The target is a DUF7693 domain-containing protein from Gammaproteobacteria.

Target sequence: MPCVSSREAWQCLRDAALGILALDIVARLPDGQIEVHVDGWSLSLLLDGEGLACCTGCQSPDGRQADLEQWHRYGTNPVDHLSIWERDRIEQLLKPIPIPL

Starting antibody Fv, numbered sequentially along each chain: VH: DVQLQESGPSLVKPSQTLSLTCSVTGDSVTRIARSWIRKFPGNRLEYMGYVDVSGNGYYNPSLKSRISITRDTSKNQYYLDLNSVTTEDTATYYCANYYLQYWGQGTLVTVSA VL: DIVLTQSPATLSVTPGNSVSLSCRASQSVDDILHWYQQKSHESPRLLIKYASQRASGIPSRFSGSGSGTDFTLSINSVETEDFGMYFCQQTKDPIGTFGGGTKLEIK

The two are predicted to dock like this:
């Protein structure tokens, strides 16, 4: 199957940042990766001390996949296409929601 | 099978508020932004606005002071309120998902004294 | 506000021939432009998303091209079922705007 382009994965993240598509957190991994679902897409996003660092992999609703290896060949990560404010919006969506005691 | 259905009055008097309901079945109203579009006589389409997945409304600037789009997640419905209508608001009103893949059948609303 | 201008307003074609419909944007919308078909008494149907990606179930005779401000919908070998209205829409501004439409009719 053809792999997912970084632009396709970016379109998905843009829609989540804009509130057009719901972003559901399905797992938080010990290495700092956060697995999310967006409109049938599965994406792994890496947060570090400076914020959203990259998308480490994804799967489209039709089963196409991509990871850092494929995107390195093309030279651009999906996160690199996000504007500063889109990135900030994604980071806000990834924060745990505080629960008042 | 996703279905959207508009309901509400077919006749509204000038200066009143036009209120429509979109009932969504086969999908959650919170999964994707939900839109209202209208088609005027003469086939012109106008995108009126949407309610996003968090419940915030975003509106066409030409309508901003008159329009509100809201939702009720427990009923799986979303709503259009258009205040201070005139005869120029006579149109067929559609609800649709943001990407306009799924549309309601449309409801003609006539604004007339 | 982003204005989309579609031309021609009406296009008459004999089935079997090919046509191109134009949509021009008043400012760049990148590739964030979509094409819809609306037949009489029906709701619109999505044909092309993001300038060139056919929607699911759309015949290969439909294709889209362009970026920035100039976009084209092409229909190769028009069939009788293709007659109707065609609209472009941009969603670079998420309050998307529509073009005025092109009517495709039998010659």
């Amino acid at each position: 199957m053809p792999c997912v382009s970084s632009r396709e994965a970016w379109q998905c993240l843009r829609d989540a940042a804009l509130g057009i598509l719901a972003l559901d957190i399905v797992a938080r991994l010990p290495d700092g990766q956060i697995e999310v679902h967006v409109d049938g897409w599965s994406l792994s996003l890496l947060l570090d001390g400076e914020g959203l660092a990259c998308c480490t992999g994804c799967q489209s609703p039709d089963g196409r996949q991509a990871d850092l290896e494929q995107w390195h060949r093309y030279g651009t990560n999906p996160v690199d296409h996000l504007s500063i404010w889109e990135r900030d919006r994604i980071e806000q969506l990834l924060k745990p929601i505080p629960i008042p005691l | 099978d996703v279905q959207l259905q508009e309901s509400g009055p077919s006749l509204v008097k000038p200066s009143q508020t036009l209120s429509l309901t979109c009932s969504v079945t086969g999908d959650s109203v919170t999964r994707i932004a939900r839109s209202w579009i209208r088609k005027f006589p003469g086939n012109r389409l106008e995108y009126m606005g949407y309610v996003d997945v968090s419940g915030n409304g975003y509106y066409n600037p030409s309508l901003k002071s008159r329009i509100s789009i809201t939702r009720d997640t427990s009923k799986n419905q979303y709503y259009l309120d258009l205040n201070s209508v005139t005869t120029e608001d006579t149109a067929t009103y559609y609800c649709a998902n943001y990407y306009l893949q799924y549309w309601g059948q449309g409801t003609l609303v006539t604004v007339s004294a | 506000d982003i204005v989309l201008t579609q031309s021609p307003a009406t296009l008459s074609v004999t089935p079997g021939n090919s046509v191109s419909l134009s949509c021009r944007a008043s400012q760049s919308v990148d590739d964030i432009l979509h094409w819809y078909q609306q037949k009489s008494h029906e709701s619109p149907r999505l044909l092309i998303k993001y300038a060139s990606q056919r929607a699911s179930g759309i015949p290969s005779r439909f294709s889209g091209s362009g970026s920035g401000t100039d976009f084209t919908l092409s229909i190769n070998s028009v069939e009788t079922e293709d007659f109707g209205m065609y609209f472009c829409q941009q969603t670079k501004d998420p309050i998307g705007t529509f073009g005025g439409g092109t009517k495709l009719e039998i010659k």

Every structure and outcome here reflects a computer model's view of the interface, not a laboratory measurement.

## Step 1: VH 52

VH p.Asp52Thr replaces a CDR-H2 aspartate that rests against target Gly19. The predicted affinity it confers exceeds that of the starting design, making this the running best. Threonine keeps the contact, while VH Arg31 loses a backbone hydrogen bond to target Ala22. The contacts do not explain the gain.

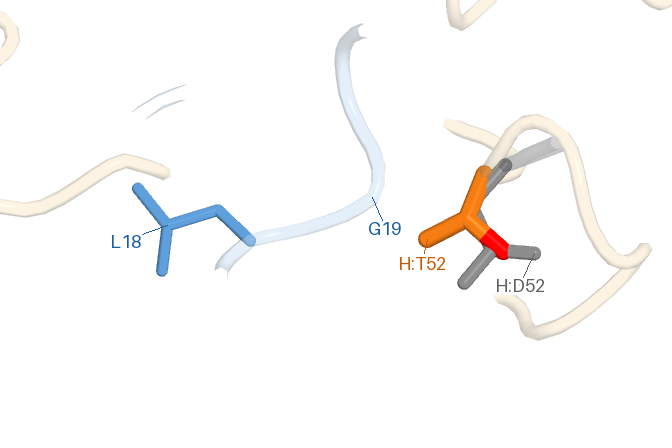
VH p.Asp52Thr beside target Leu18 and Gly19, with the old side chain gray, the new one orange and target residues blue. Here and below, any dashes link polar atoms that lie close in one sampled model; the discussion ignores those that don't recur across predictions.

## Step 2: VL 32

VL p.Ile32Leu alters a CDR-L1 residue touching target Trp10. All told, this variant is predicted to bind more strongly, and it is carried forward. Leucine only grazes target Arg7, Trp10, Gln11 and Arg14, and VH Ile32 loses contact with target Leu21. Leucine's different branching may fit beside the helix more comfortably.

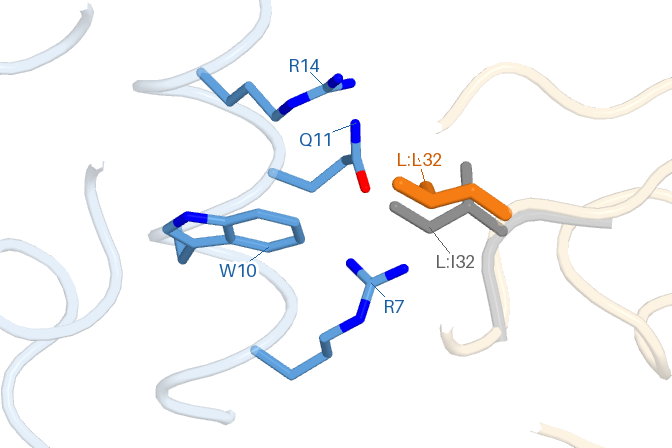
VL p.Ile32Leu with target Arg7, Trp10, Gln11 and Arg14.

## Step 3: VL 92

VL p.Lys92Glu reverses the charge of a CDR-L3 residue whose backbone hydrogen-bonds to target Arg14. Against the running best, predicted binding is about equivalent, so lysine stays. The bond survives, and VH Tyr58 gains one to target Arg89. A main-chain contact probably explains the indifference to charge.

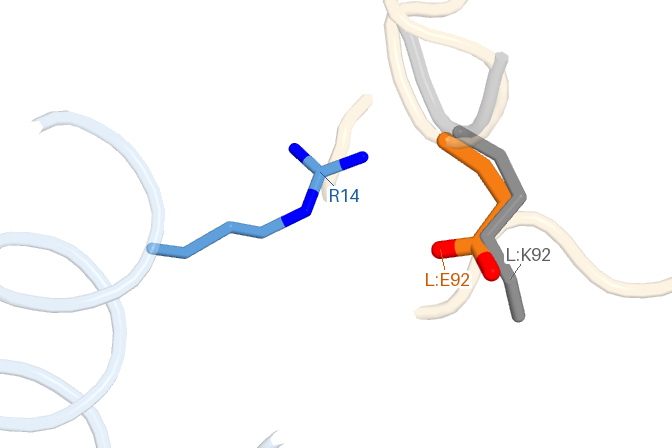
VL p.Lys92Glu near target Arg14.

## Step 4: VH 34 and 52

VH p.Arg34Lys changes a CDR-H1 residue with no lasting target contact, while VH p.Thr52Asp restores aspartate against target Gly19. The pair's predicted affinity exceeds that of the running best, and both are kept.

Neither position changes its contacts. VH Arg31, however, regains its backbone bond to target Ala22, packs against that residue, and switches its salt bridge from target Asp39 to Asp24. The benefit may be indirect, and cannot be assigned to either replacement alone.

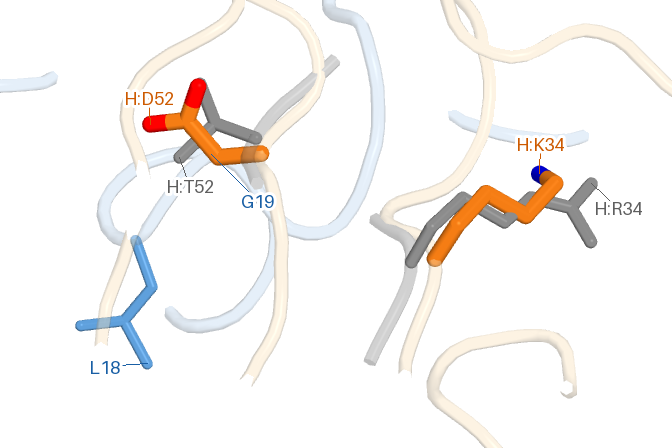
VH p.Arg34Lys and p.Thr52Asp with target Leu18 and Gly19.

## Step 5: VH 50 and 99

VH p.Tyr50Asp replaces a CDR-H2 tyrosine that brushes target Leu18. VH p.Tyr99Ile replaces a CDR-H3 tyrosine that hydrogen-bonds to target Asp15 and lies against Asp15, Ile20 and Leu21. This variant is predicted to bind far more weakly and is dropped. The model cannot place it reliably, so its contacts are unknown. Losing two rings and adding charge near a hydrophobic patch could both contribute.

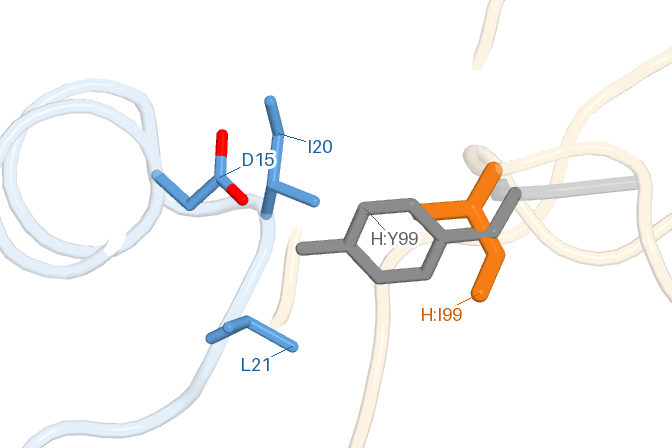
VH p.Tyr99Ile with target Asp15, Ile20 and Leu21.

## Step 6: VH 99

VH p.Tyr99Gly alone removes the side chain that meets target Asp15, Ile20 and Leu21. Against the running best, predicted binding is weaker. Glycine makes no persistent contact, and a new hydrogen bond from VL Asp31 to target Gln11 does not compensate. Tyrosine probably earns its place by serving both polar and hydrophobic neighbors.

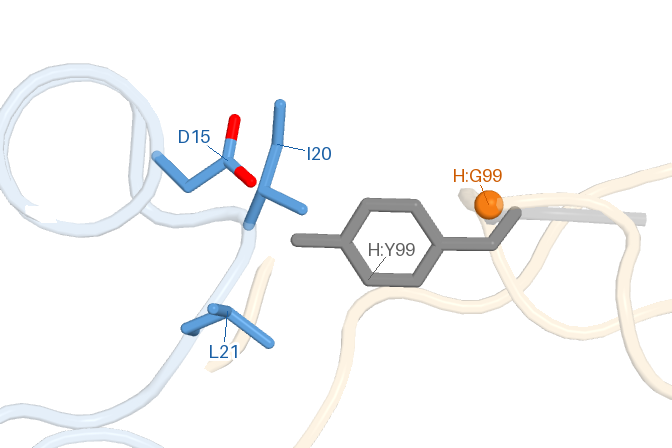
VH p.Tyr99Gly with target Asp15, Ile20 and Leu21.

## Step 7: VH 53

VH p.Val53Trp enlarges a CDR-H2 residue that forms a backbone hydrogen bond with target Gly19 and packs against Gly19, Leu21 and Ala22. Its predicted affinity trails that of the running best. All those contacts persist, and VH Tyr50 gains a hydrogen bond to the backbone of target Leu18. The large indole may crowd a site that valine already fills.

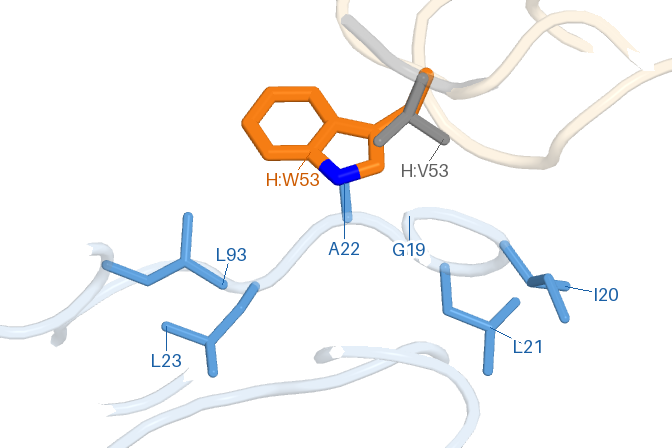
VH p.Val53Trp with target Gly19 through Leu23, and Leu93.

## Step 8: VH 31 and 52

VH p.Arg31Lys changes the CDR-H1 residue that packs and pairs backbones with target Ala22 and salt-bridges to Asp24. VH p.Asp52His accompanies it, at the contact with target Gly19. All told, the variant is predicted to bind far more weakly. Lysine keeps both polar links but loses the Ala22 packing, and histidine still touches Gly19. Lost packing or a crowding ring could be responsible, but the pair cannot separate them.

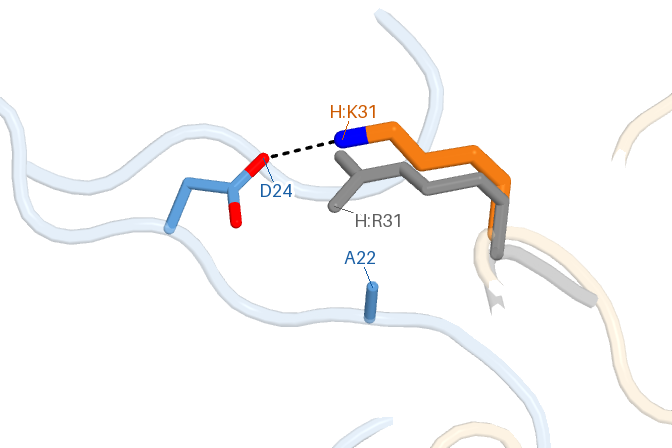
VH p.Arg31Lys with target Ala22 and Asp24.

## Step 9: VH 98

VH p.Tyr98Gln replaces a CDR-H3 ring lying against target Ile20. Compared with the running best, predicted binding is far weaker. Glutamine still reaches Ile20, and VL Leu32 now packs against target Trp10. A flexible amide probably covers isoleucine less well than a broad aromatic face does.

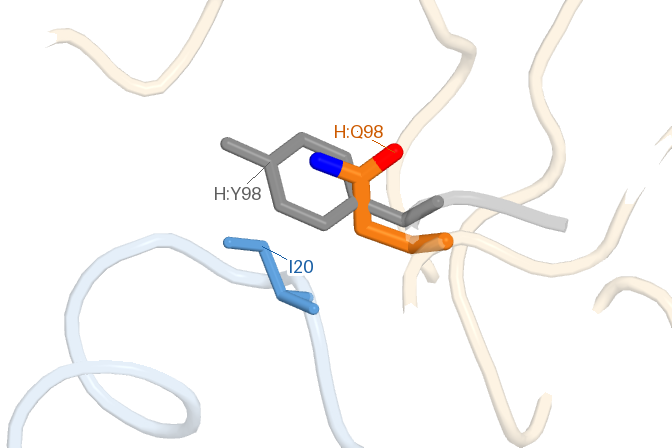
VH p.Tyr98Gln beside target Ile20.

## Step 10: VL 94

VL p.Pro94Glu replaces the CDR-L3 proline touching target Leu18. The modelled affinity falls below that of the running best. Glutamate still meets Leu18, but VL Thr91 loses its backbone hydrogen bond to target Arg14. Proline's rigidity may hold the loop in shape, and its nonpolar ring likely suits leucine better.

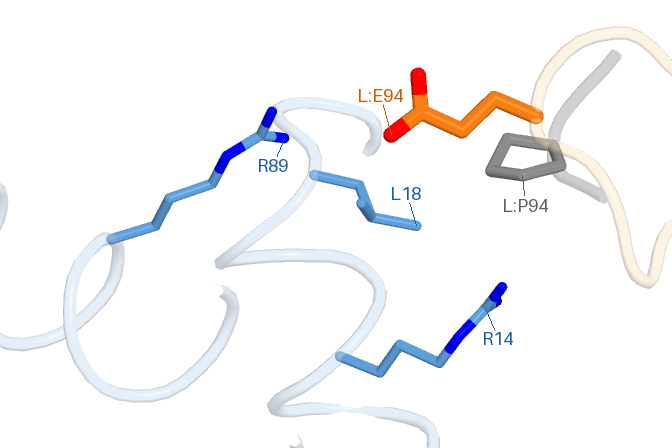
VL p.Pro94Glu with target Arg14, Leu18 and Arg89.

## Step 11: VH 98

VH p.Tyr98Trp swaps the ring against target Ile20 for a larger one. This variant is predicted to bind about as well, so tyrosine stays. Tryptophan keeps the contact, and VH Tyr50 also reaches Ile20. An aromatic surface appears to matter more here than tyrosine's hydroxyl.

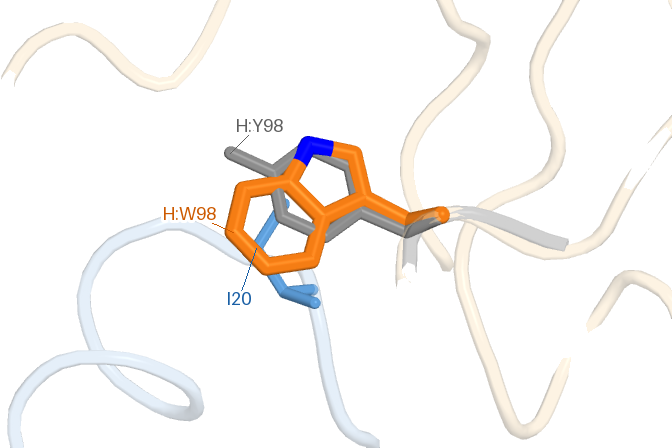
VH p.Tyr98Trp beside target Ile20.

## Step 12: VH 98

VH p.Tyr98Val substitutes a small hydrophobic side chain for the tyrosine on target Ile20. Against the running best, predicted binding is far weaker. Valine still touches Ile20, so hydrophobic contact alone seems insufficient. Together, the glutamine, tryptophan and valine variants point to a need for a large, flat ring.

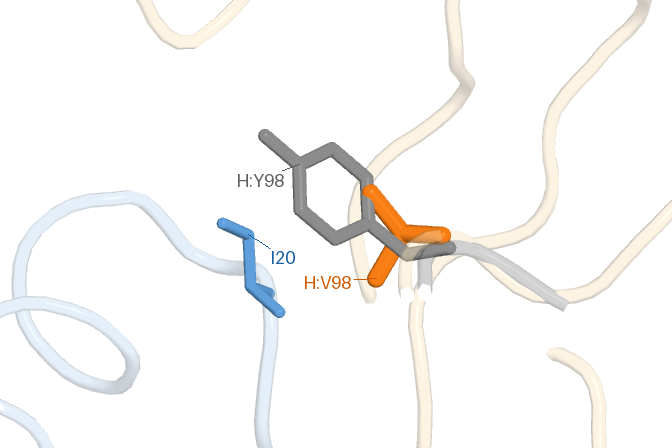
VH p.Tyr98Val beside target Ile20.

## Step 13: VH 33 and 99

VH p.Ala33Gly trims a CDR-H1 residue that packs and pairs backbones with target Ile20. VH p.Tyr99Phe removes the hydroxyl from the tyrosine that hydrogen-bonds to target Asp15. The pair's predicted affinity trails that of the running best. Glycine keeps the backbone bond but loses the packing, while phenylalanine keeps its packing but loses the hydrogen bond. Either loss could account for the decline.

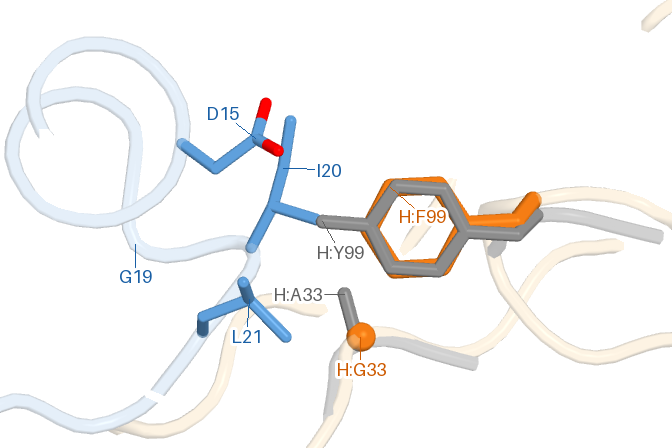
VH p.Ala33Gly and p.Tyr99Phe with target Asp15, Gly19, Ile20 and Leu21.

## Step 14: VH 32

VH p.Ile32Tyr changes a CDR-H1 residue that, in the running best, touches target Leu21. All told, the variant is predicted to bind much the same, and isoleucine stays. Tyrosine retains Leu21 and adds packing and a hydrogen bond with target Asp39, while VH Tyr50 bonds to the backbone of target Leu18. These new bonds may merely replace bonds to water.

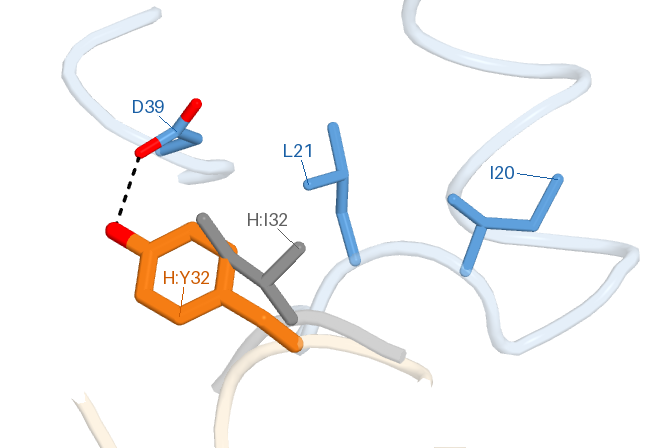
VH p.Ile32Tyr with target Ile20, Leu21 and Asp39.

## Step 15: VL 92

VL p.Lys92Glu returns, now with VH Lys34 and Asp52 in place, at the backbone contact with target Arg14. Against the running best, predicted binding is about equivalent, and lysine is retained. The backbone bond again survives, and glutamate forms no salt bridge with the arginine.

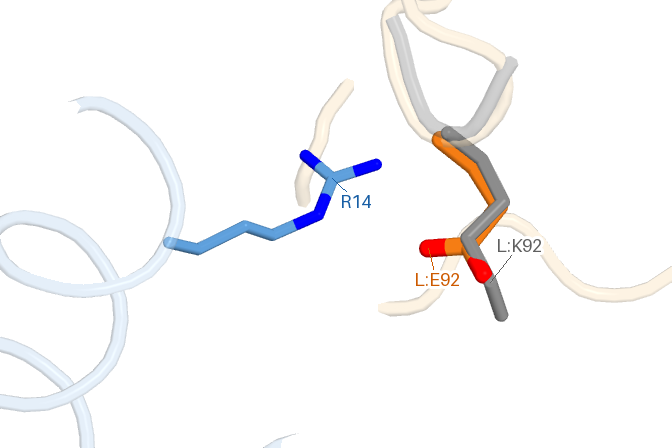
VL p.Lys92Glu near target Arg14.

## Step 16: VH 52

VH p.Asp52Ile replaces the aspartate against target Gly19 with a hydrophobic residue. Its predicted affinity trails that of the running best. Gly19 contact remains, but VL Thr91 loses its bond to target Arg14, and VL Pro94 leaves target Leu18. Since threonine helped earlier, loss of charge alone is an unlikely cause. Isoleucine's nonpolar bulk may shift the docking.

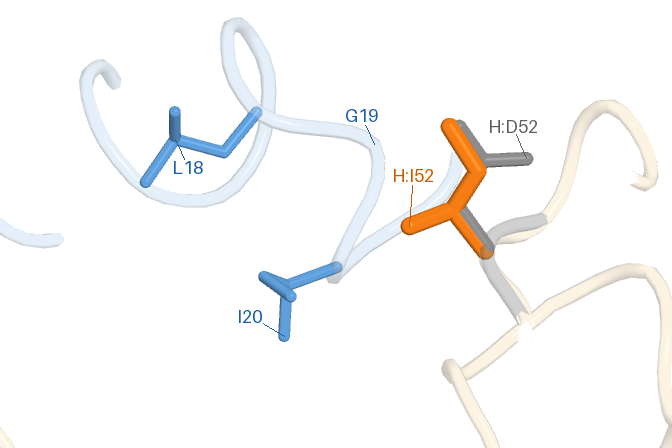
VH p.Asp52Ile with target Leu18, Gly19 and Ile20.

## Step 17: VH 52 and 53

VH p.Asp52Asn neutralizes the residue against target Gly19, and VH p.Val53Ile lengthens its neighbor, which touches target Gly19, Leu21 and Ala22. This variant is predicted to bind far more weakly. Asparagine adds a hydrogen bond to the backbone of target Leu18, while isoleucine keeps its Gly19 backbone bond but loses Leu21. Crowding at VH 53 would fit the tryptophan result, though neither replacement is isolated.

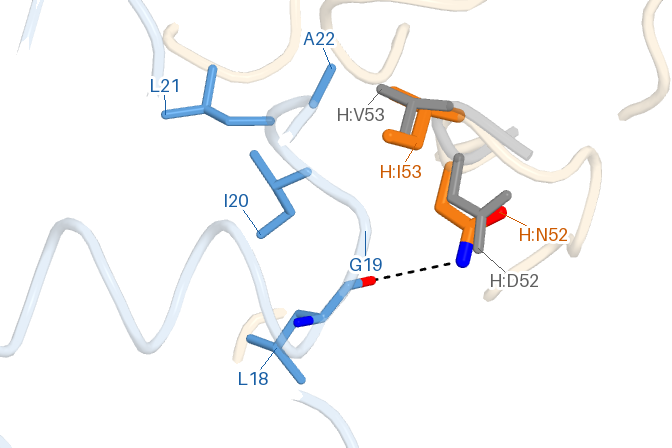
VH p.Asp52Asn and p.Val53Ile with target Leu18 through Ala22.

## The resulting design

The overall best comes from step 4 and differs from the start only by VL p.Ile32Leu and VH p.Arg34Lys. It is predicted to bind far more strongly than the starting design, with a confidently modelled interface.

Final sequences: VH: DVQLQESGPSLVKPSQTLSLTCSVTGDSVTRIAKSWIRKFPGNRLEYMGYVDVSGNGYYNPSLKSRISITRDTSKNQYYLDLNSVTTEDTATYYCANYYLQYWGQGTLVTVSA VL: DIVLTQSPATLSVTPGNSVSLSCRASQSVDDLLHWYQQKSHESPRLLIKYASQRASGIPSRFSGSGSGTDFTLSINSVETEDFGMYFCQQTKDPIGTFGGGTKLEIK

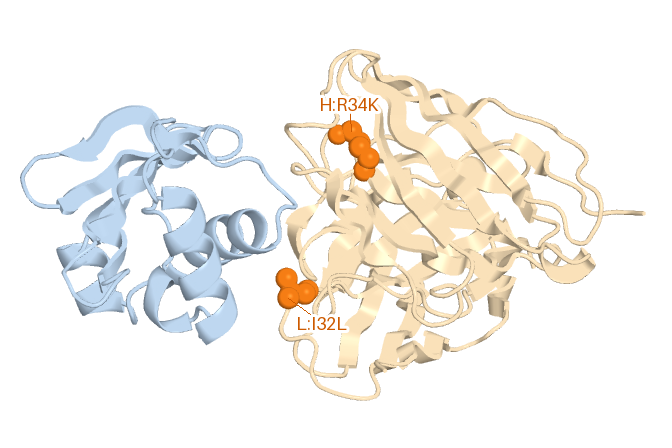
The final complex, with the target pale blue, the binder pale orange and the changed side chains as orange spheres.

## What this target wants

The predictions favor a binder that grips the target's Gly19–Ala22 loop through backbone hydrogen bonds from VH Arg31, Ala33 and Val53. Around these, they favor a large aromatic at VH 98 against target Ile20, tyrosine at VH 99 reaching target Asp15, compact valine at VH 53 and a small polar residue at VH 52. The best design also keeps VH Arg31 paired with target Asp24 and has lysine at VH 34, though neither was tested alone.

Along the target helix, the predictions favor leucine at VL 32 and proline at VL 94 against target Leu18. VL Asp31 pairs with target Arg7, VL Tyr50 meets target Gln11, and the backbones of VL 91 and 92 hold target Arg14. VL 92 accepts either charge, and VH 32 accepts isoleucine or tyrosine.

The modelled results argue against removing either CDR-H3 ring, adding bulk at VH 52 or 53, or putting glutamate at VL 94. They also caution against choosing a replacement just because it adds a hydrogen bond.